# Editing a nanobody against a DUF3830 family protein

The nanobody covers a patch of strands and loops on a DUF3830 family protein from a Candidatus Helarchaeota archaeon, where aromatic side chains lie among polar and charged ones. All structures here are predictions, and each verdict on binding is computed from the modelled interface rather than measured.

Target: MDKIKFITQFGEIVAELKKEWNPKTVEAILKSLPMKYKVILQTWGEEIFFFLPDFDFLKTLGKENAQIELEVGDVAFWPRDPACCIFFGKTPLSKGEKPVAFEPVNVFGRVIQGMDILFQLTNGDLILMETIED

Starting nanobody: QVQLVESGGGLVQPGGSLRLSCVASGFTLSDSFMNWFRQAPGKEREFVAGVFTVVDVTYYADSVKGRFTVSRDDAKNTVYLQMNSLKPEDTGVYYCKREERYTGDQLWGQGTQVTVSS

Structure prediction before any mutation:
């Protein structure tokens, strides 16, 4: 499995998994699928995040190769809550055009299709996250 | 029972300072994005500054960076906005907003007027 999708009322967002960088995070995310989430719109930038289920294997995953300096399109795991984050532009901590997280995150994917849909999501929208069969 | 009450607004000359307070009742500041917005007459509310209380990270709109500082006092359940080097374009009604991190539930205060004029 090399890809996941996020199904929304505005269409599908497709991300490629970054198995080499954070393999434990990718494994944990795939183990939790399919999932349905409530989107939390952030007022501090071009980032959405949504809380992941309260599974012990997600709660205990922790940091892997965690980072705060990100690329546009990065899909990441935030250990604290835990949560899934999608970065589609500047955040309030950015000094340039690239996203900066407010706490280290495990990047596990990269959006390859549907970036425009991210700009249409609002607080309370539902997202279904699932694998892409092939 | 839950509310946010802003205070500390007023009339000030350009270059002056004000400190706004946002007192929370019915909940603690934990697990929150605590944000300040402002609204000039005839315009939409715009983001000014905030803090994510879980990790104590503050953040600012470009127009206020270096002039405004967000702080908090958990014992008083209060968030502050220290506004220095005020300009006429800072004029507006300033609102405190809480966004609960798990639900995204939003709570607005009633606002406090800030007028920067000579």
């Amino acid at each position: 499995m090399d890809k996941i999708k996020f199904i929304t009322q505005f269409g599908e967002i497709v991300a490629e998994l970054k198995k080499e960088w954070n393999p434990k995070t990718v494994e944990a995310i795939l183990k939790s699928l399919p999932m349905k989430y409530k989107v939390i719109l952030q007022t501090w930038g071009e980032e959405i995040f949504f809380f992941l289920p309260d599974f012990d294997f997600l709660k205990t995953l922790g940091k892997e190769n965690a980072q705060i300096e990100l690329e546009v399109g990065d899909v990441a795991f935030w250990p604290r809550d835990p949560a899934c984050c999608i970065f589609f532009g500047k955040t309030p901590l950015s000094k340039g055009e690239k996203p900066v997280a407010f706490e280290p995150v495990n990047v596990f994917g990269r959006v390859i299709q549907g970036m425009d849909i991210l700009f249409q999501l609002t607080n309370g929208d539902l997202i279904l996250m699932e694998t892409i069969e092939d | 029972q839950v509310q946010l009450v802003e205070s500390g607004g007023g009339l000030v000359q350009p270059g002056g300072s004000l400190r706004l307070s946002c007192v929370a009742s019915g909940f603690t500041l934990s697990d929150s994005f605590m944000n300040w917005f402002r609204q000039a007459p005839g315009k939409e509310r715009e983001f000014v500054a905030g803090v994510f209380t879980v990790v104590d990270v503050t953040y600012y709109a470009d127009s206020v960076k270096g002039r405004f500082t967000v702080s908090r006092d958990d014992a008083k359940n209060t968030v502050y906005l220290q506004m220095n080097s005020l300009k006429p374009e800072d004029t507006g009604v300033y609102y405190c907003k809480r966004e609960e991190r798990y639900t995204g539930d939003q709570l607005w205060g009633q606002g406090t007027q800030v007028t920067v004029s000579s």

Numbering is sequential along each chain and follows no antibody scheme. Every edit is to the binder, and each variant is built on the running best and compared with it.

1. N35Q/V55M/K97Y touches all three CDRs. N35 hydrogen-bonds to target T43, K97 grazes it, and V55 rests against target R80 and E103. Predicted affinity decreases. No reliable pose emerges, so the loss cannot be traced to one edit.

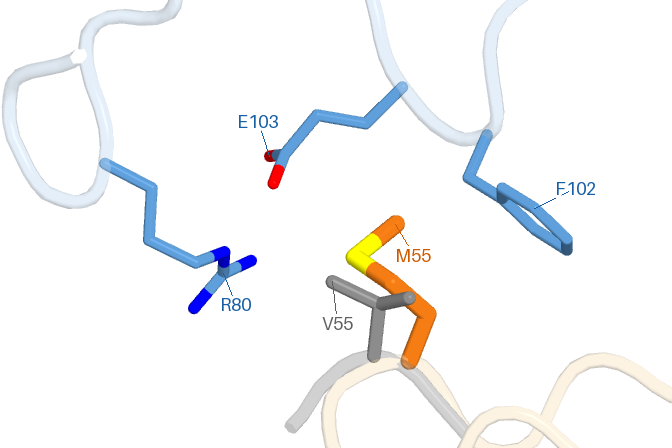
V55M beside target R80, F102 and E103, with the old side chain gray, the new one orange and target residues blue. The close-ups each come from a single predicted structure, whose polar contacts are dashed; only those that persist from model to model count as bonds in the text.

2. F52M/R101K/Y102L replaces a CDR2 ring lying against target W78 and F102, and two CDR3 residues on target F51. R101 also forms a salt bridge with target D81. Predicted affinity decreases, and the binder's placement is uncertain. Removing two rings may weaken packing on this aromatic surface.

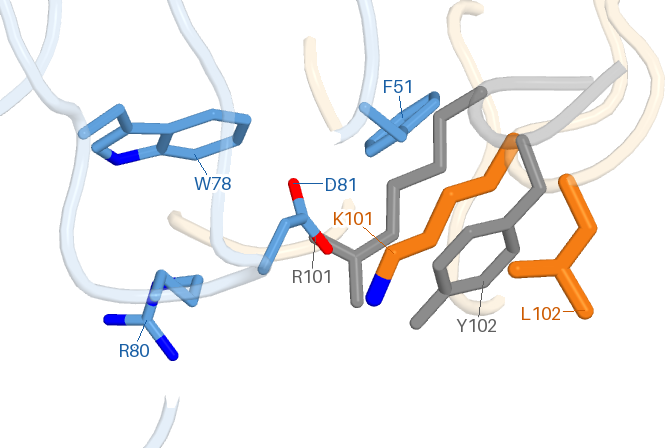
R101K/Y102L overlaid on the earlier pose, near target F51, W78, R80 and D81.

3. F52W/R101I enlarges the ring on target W78 and F102 and removes the charge paired with target D81. The result is a decrease in predicted affinity, without a dependable pose. Crowding or the lost polar partner could be responsible.

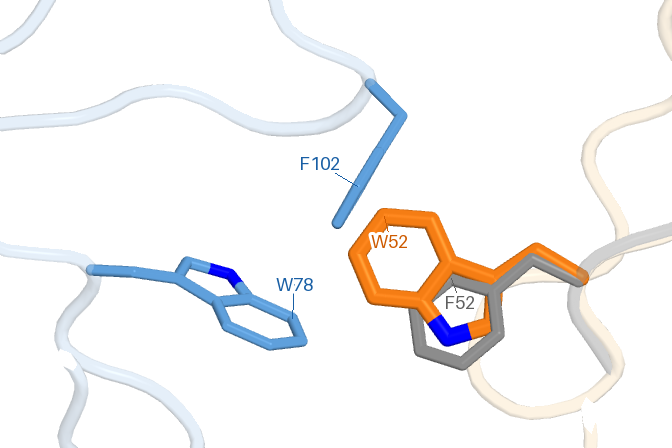
F52W overlaid on the earlier pose, near target W78 and F102.

4. T103F puts a ring in CDR3 where threonine brushes target I40 and N123. Predicted affinity decreases. The complex is unresolved, but phenylalanine may be too bulky here.

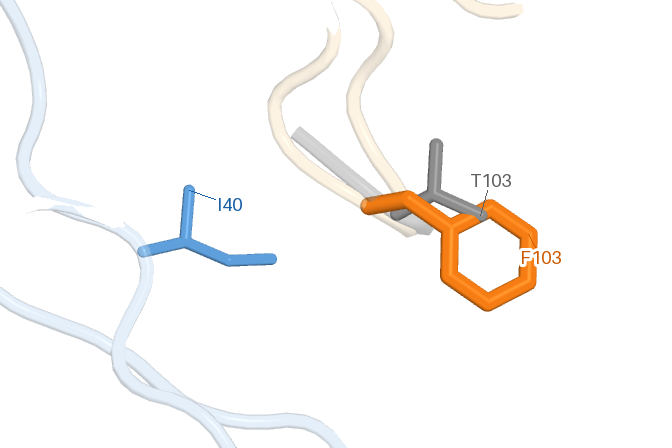
T103F beside target I40.

5. Y102R exchanges the CDR3 tyrosine on target F51 for a long cation. Predicted affinity increases, making this the running best. Arginine keeps the F51 contact, while binder E99 gains packing on target T43 and binder F33 loses target F49. Attraction to nearby target D81 may help, although no new salt bridge appears in this model.

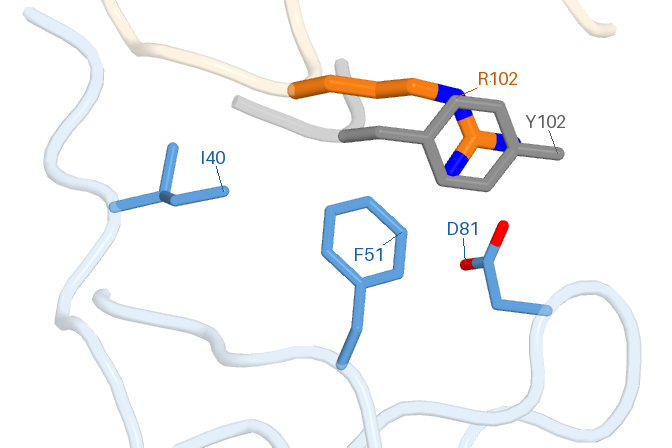
Y102R with target I40, F51 and D81.

6. E99H replaces a CDR3 glutamate that packs against target T43 and hydrogen-bonds to its side chain and backbone. Predicted affinity decreases sharply. No credible pose remains, suggesting that this design depends on those bonds.

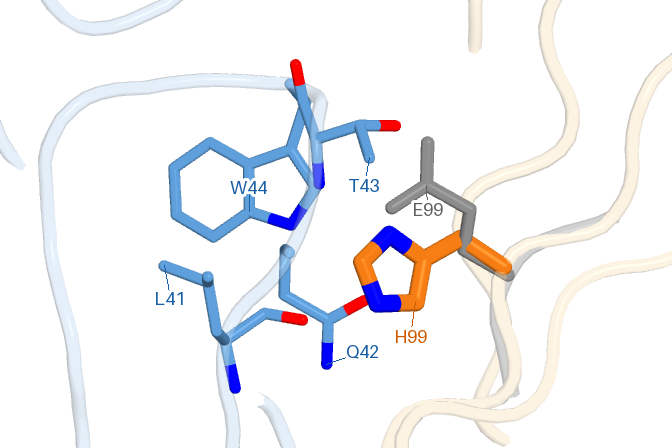
E99H overlaid on the earlier pose, near target Q42, T43 and W44.

7. E99H/G104A repeats that edit opposite target T43 and adds a methyl group where CDR3 skims target I40, Q42 and N123. Again predicted affinity decreases steeply. The pose is uncertain, and alanine evidently cannot compensate in this setting.

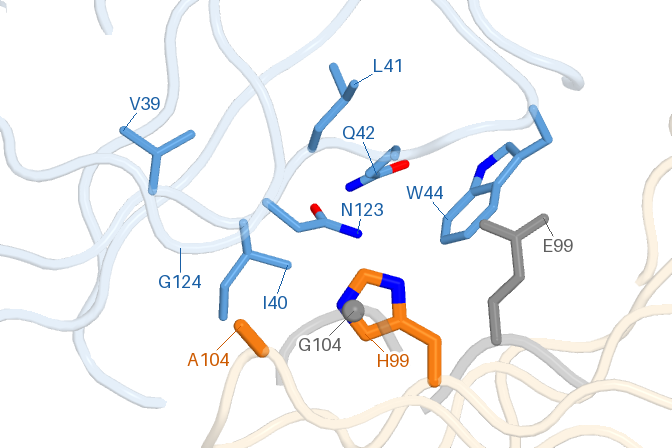
E99H/G104A with target I40, Q42, W44 and N123.

8. F33G/N35S shrinks two CDR1 residues: F33 lies against target Q42, W44 and F102, and N35 just reaches W44. A large decrease in predicted affinity follows, with no settled pose. Losing the ring is a plausible cause, though it is not tested alone.

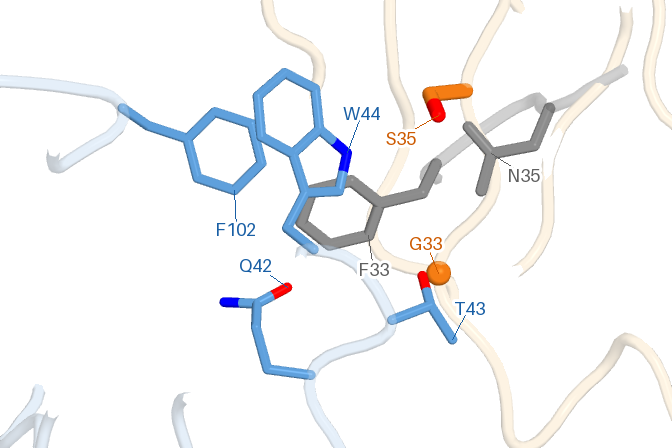
F33G/N35S with target Q42, T43, W44 and F102.

9. V54P/R101Y/Q106E alters a CDR2 contact with target R80, the arginine on target F51 and D81, and a marginal CDR3 contact with target T43. Predicted affinity is essentially unchanged, so the running best stays. P54 still meets R80, and Y101 packs against target F51, W78 and D81, hydrogen-bonding to the last. E106 has no steady partner. Binder F33 regains target F49, but binder E99 loses its packing on T43 and binder T103 its backbone bond to target N123. Gains and losses may cancel.

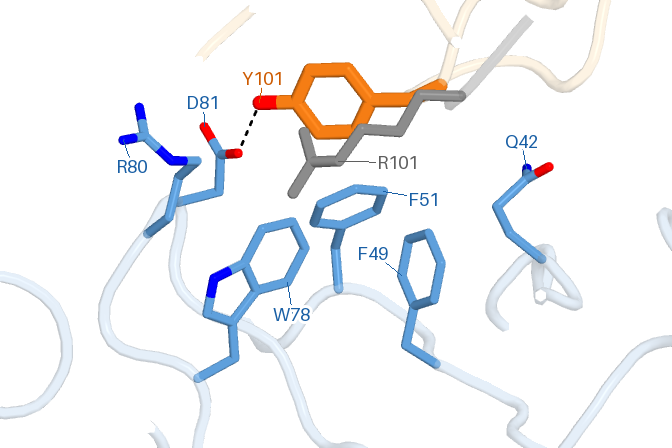
R101Y among target F49, F51, W78 and D81.

10. V55K/R102M/T103Q changes the valine on target R80 and E103, the arginine on target F51, and the threonine whose backbone bonds to target N123. Predicted affinity decreases greatly. No pose is trustworthy, so repulsion between lysine and R80, or the charge lost at binder position 102, can only be suspected.

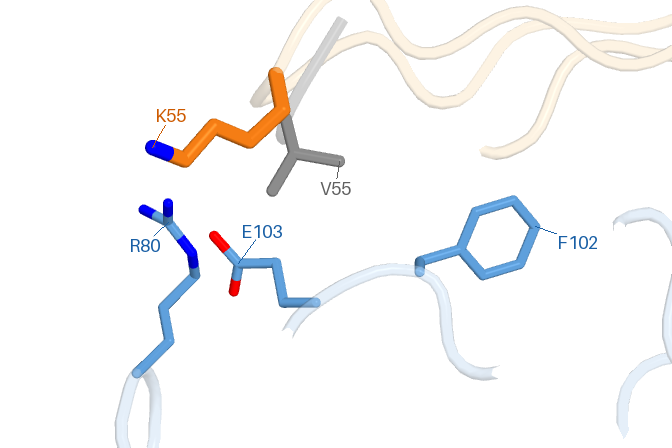
V55K overlaid on the earlier pose, near target R80, F102 and E103.

11. F33Y/V55I/Y59F adds a hydroxyl to the ring on target Q42, W44 and F102, enlarges the valine on target R80 and E103, and removes a hydroxyl beside target P92 and F102. Predicted affinity decreases markedly, leaving the placement unclear. That such conservative edits cost so much suggests a close fit at one or more of these sites.

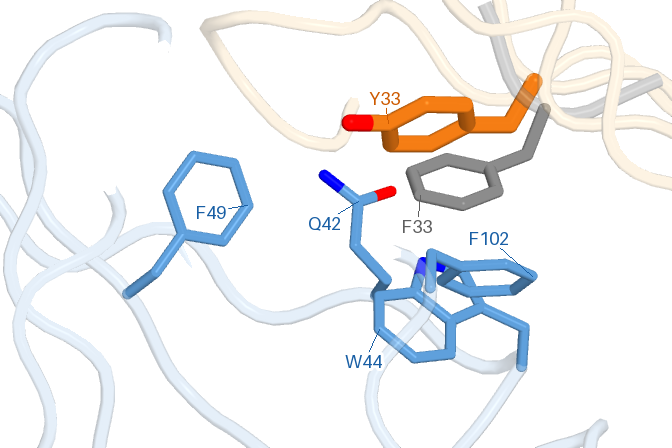
F33Y overlaid on the earlier pose, near target Q42, W44, F49 and F102.

12. F52Y/E99D/T103P edits the ring on target W78 and F102, along with the hydrogen-bond partners of target T43 and N123. There is a steep decrease in predicted affinity and no reliable pose. Aspartate's shorter reach, proline's constrained backbone or the added hydroxyl could each contribute.

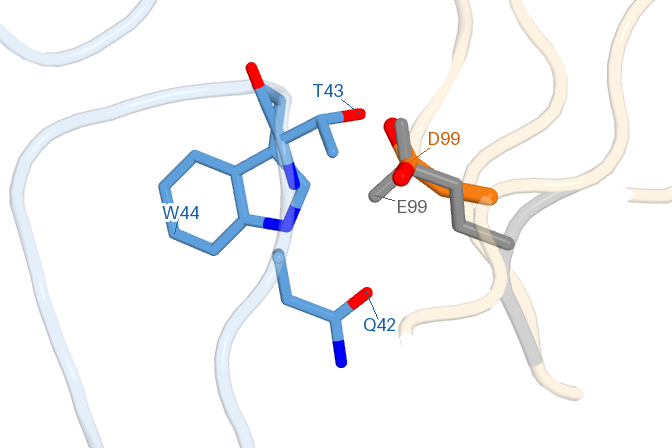
E99D overlaid on the earlier pose, near target Q42, T43 and W44.

13. V55Y/R101A swaps the valine on target R80 and E103 for a ring and truncates the arginine on target F51 and D81. Predicted affinity decreases strongly. The model is inconclusive, but tyrosine may crowd its site while alanine leaves a gap.

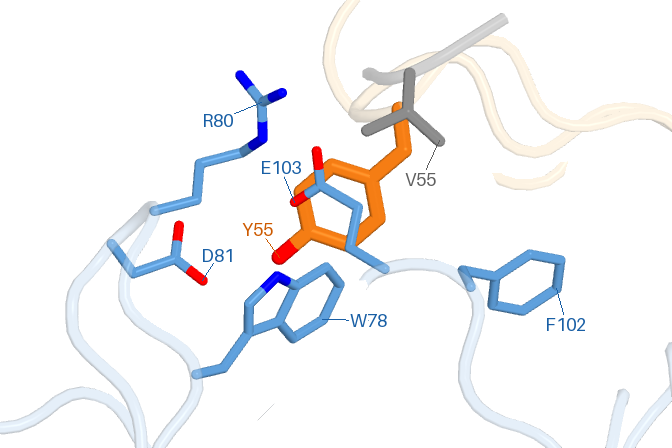
V55Y overlaid on the earlier pose, near target R80, F102 and E103.

14. F33Y/T58Q/D105P modifies the ring on target Q42, W44 and F102, plus residues that graze target L93 and N123. Predicted affinity decreases by a wide margin, and no convincing pose forms. Both variants containing F33Y fare poorly, which casts suspicion on the hydroxyl, though proline could also distort CDR3.

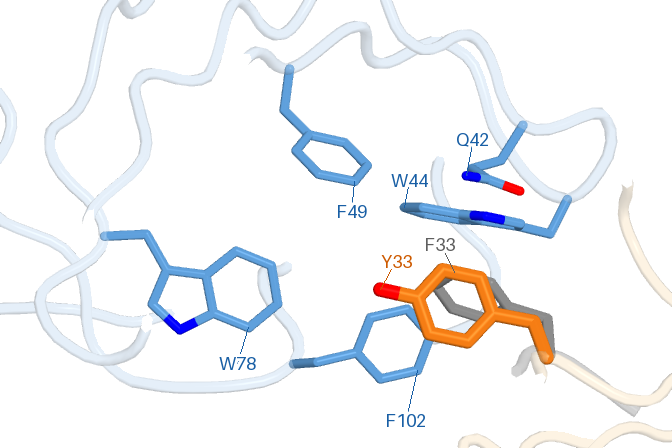
F33Y overlaid on the earlier pose, near target W44, F49, W78 and F102.

15. E100D shortens a CDR3 acid that lightly touches target Q42. Predicted affinity holds about level, and the edit is not kept. Aspartate makes no steady contact, so this side chain probably contributes little directly.

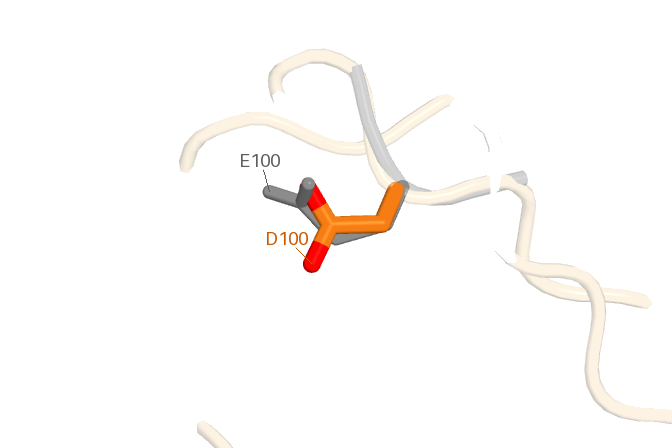
E100D, with no target residue close enough to draw.

16. E100D/R101Y pairs that shortening near target Q42 with replacement of the arginine on target F51 and D81. Predicted affinity increases, and both edits join the running best. D100 has no steady partner, while Y101 packs against target F49, F51, W78 and D81 and hydrogen-bonds to D81. Since E100D alone is neutral, tyrosine probably supplies the gain by serving both the aromatic cluster and the acid. Its benefit seems to depend on context, as variant 9 also contains it.

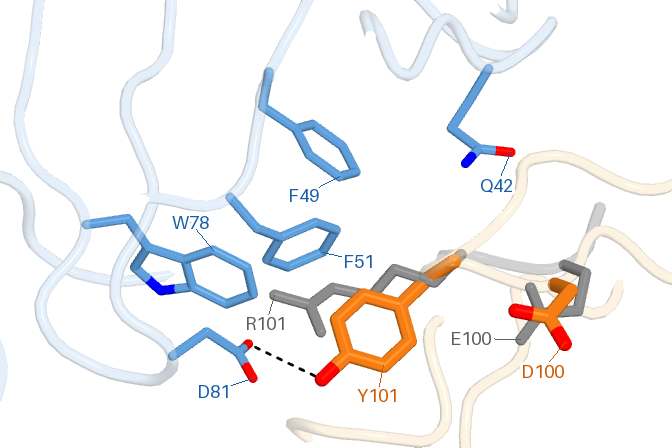
E100D/R101Y with target Q42, F49, F51, W78 and D81.

17. T58M/E99H/G104A changes a CDR2 threonine grazing target L93, the glutamate bonded to target T43, and the glycine skimming target I40 and N123. Predicted affinity increases, and all three edits are kept. H99 hydrogen-bonds to target Q42 and N123, while A104 packs against Q42 and bonds to N123 through its backbone. M58 still only brushes L93. Binder Y101 gains a backbone bond to Q42, binder F33 trades Q42 for target F49, and binder Y59 reaches target W44. Binder K97 loses its bond to T43, and binder R102 leaves target F51. The contrast with variant 7 suggests that M58, D100 or Y101, singly or together, allows CDR3 to settle differently.

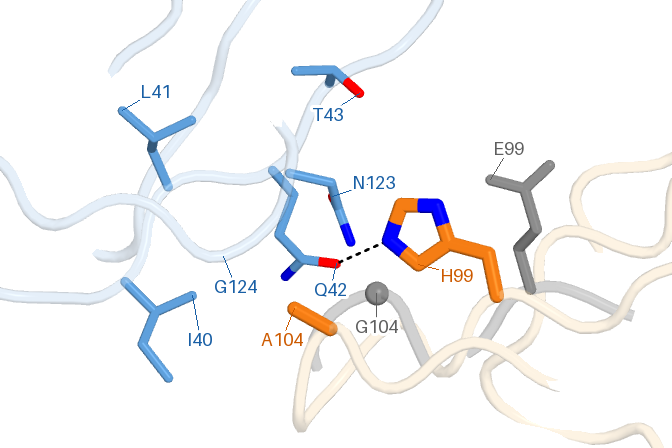
E99H/G104A with target I40, Q42, T43 and N123.

The best design overall is variant 17, carrying T58M/E99H/E100D/R101Y/Y102R/G104A. Its predicted affinity is far above the start's, and its interface is modelled with confidence.

Final nanobody: QVQLVESGGGLVQPGGSLRLSCVASGFTLSDSFMNWFRQAPGKEREFVAGVFTVVDVMYYADSVKGRFTVSRDDAKNTVYLQMNSLKPEDTGVYYCKRHDYRTADQLWGQGTQVTVSS

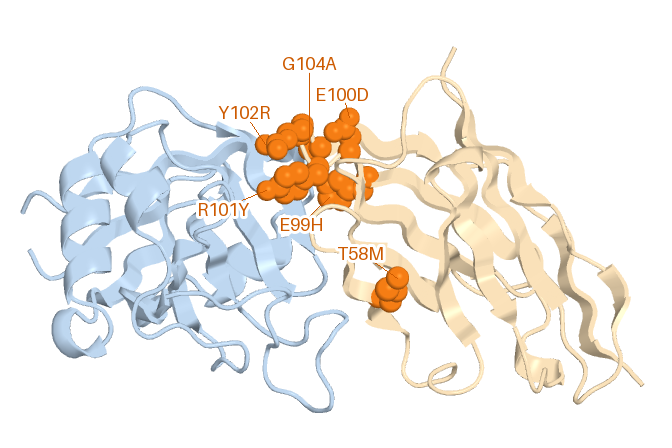
The final complex, with the target pale blue, the binder pale orange and side chains that differ from the start as orange spheres.

Against this target, the predictions favor rings on the aromatic patch: binder F33 on target W44, F49 and F102, binder F52 on target W78 and F102, and binder Y101 on target F49, F51 and W78. Target D81 takes a hydrogen bond from that tyrosine and a salt bridge from binder R102. Around this core, binder V55 meets target R80, binder V57 and Y59 cover the target's P92–L93 loop, and framework D62 pairs with target K90.

Binder position 99 appears to need a hydrogen-bonding side chain: glutamate for target T43, or histidine for target Q42 and N123, the latter favored only alongside the other final edits. The predictions disfavor phenylalanine at binder position 103. They also disfavor variants that alter binder F33 or F52, enlarge V55, or put lysine, isoleucine or alanine at 101, although that evidence comes entirely from combined edits.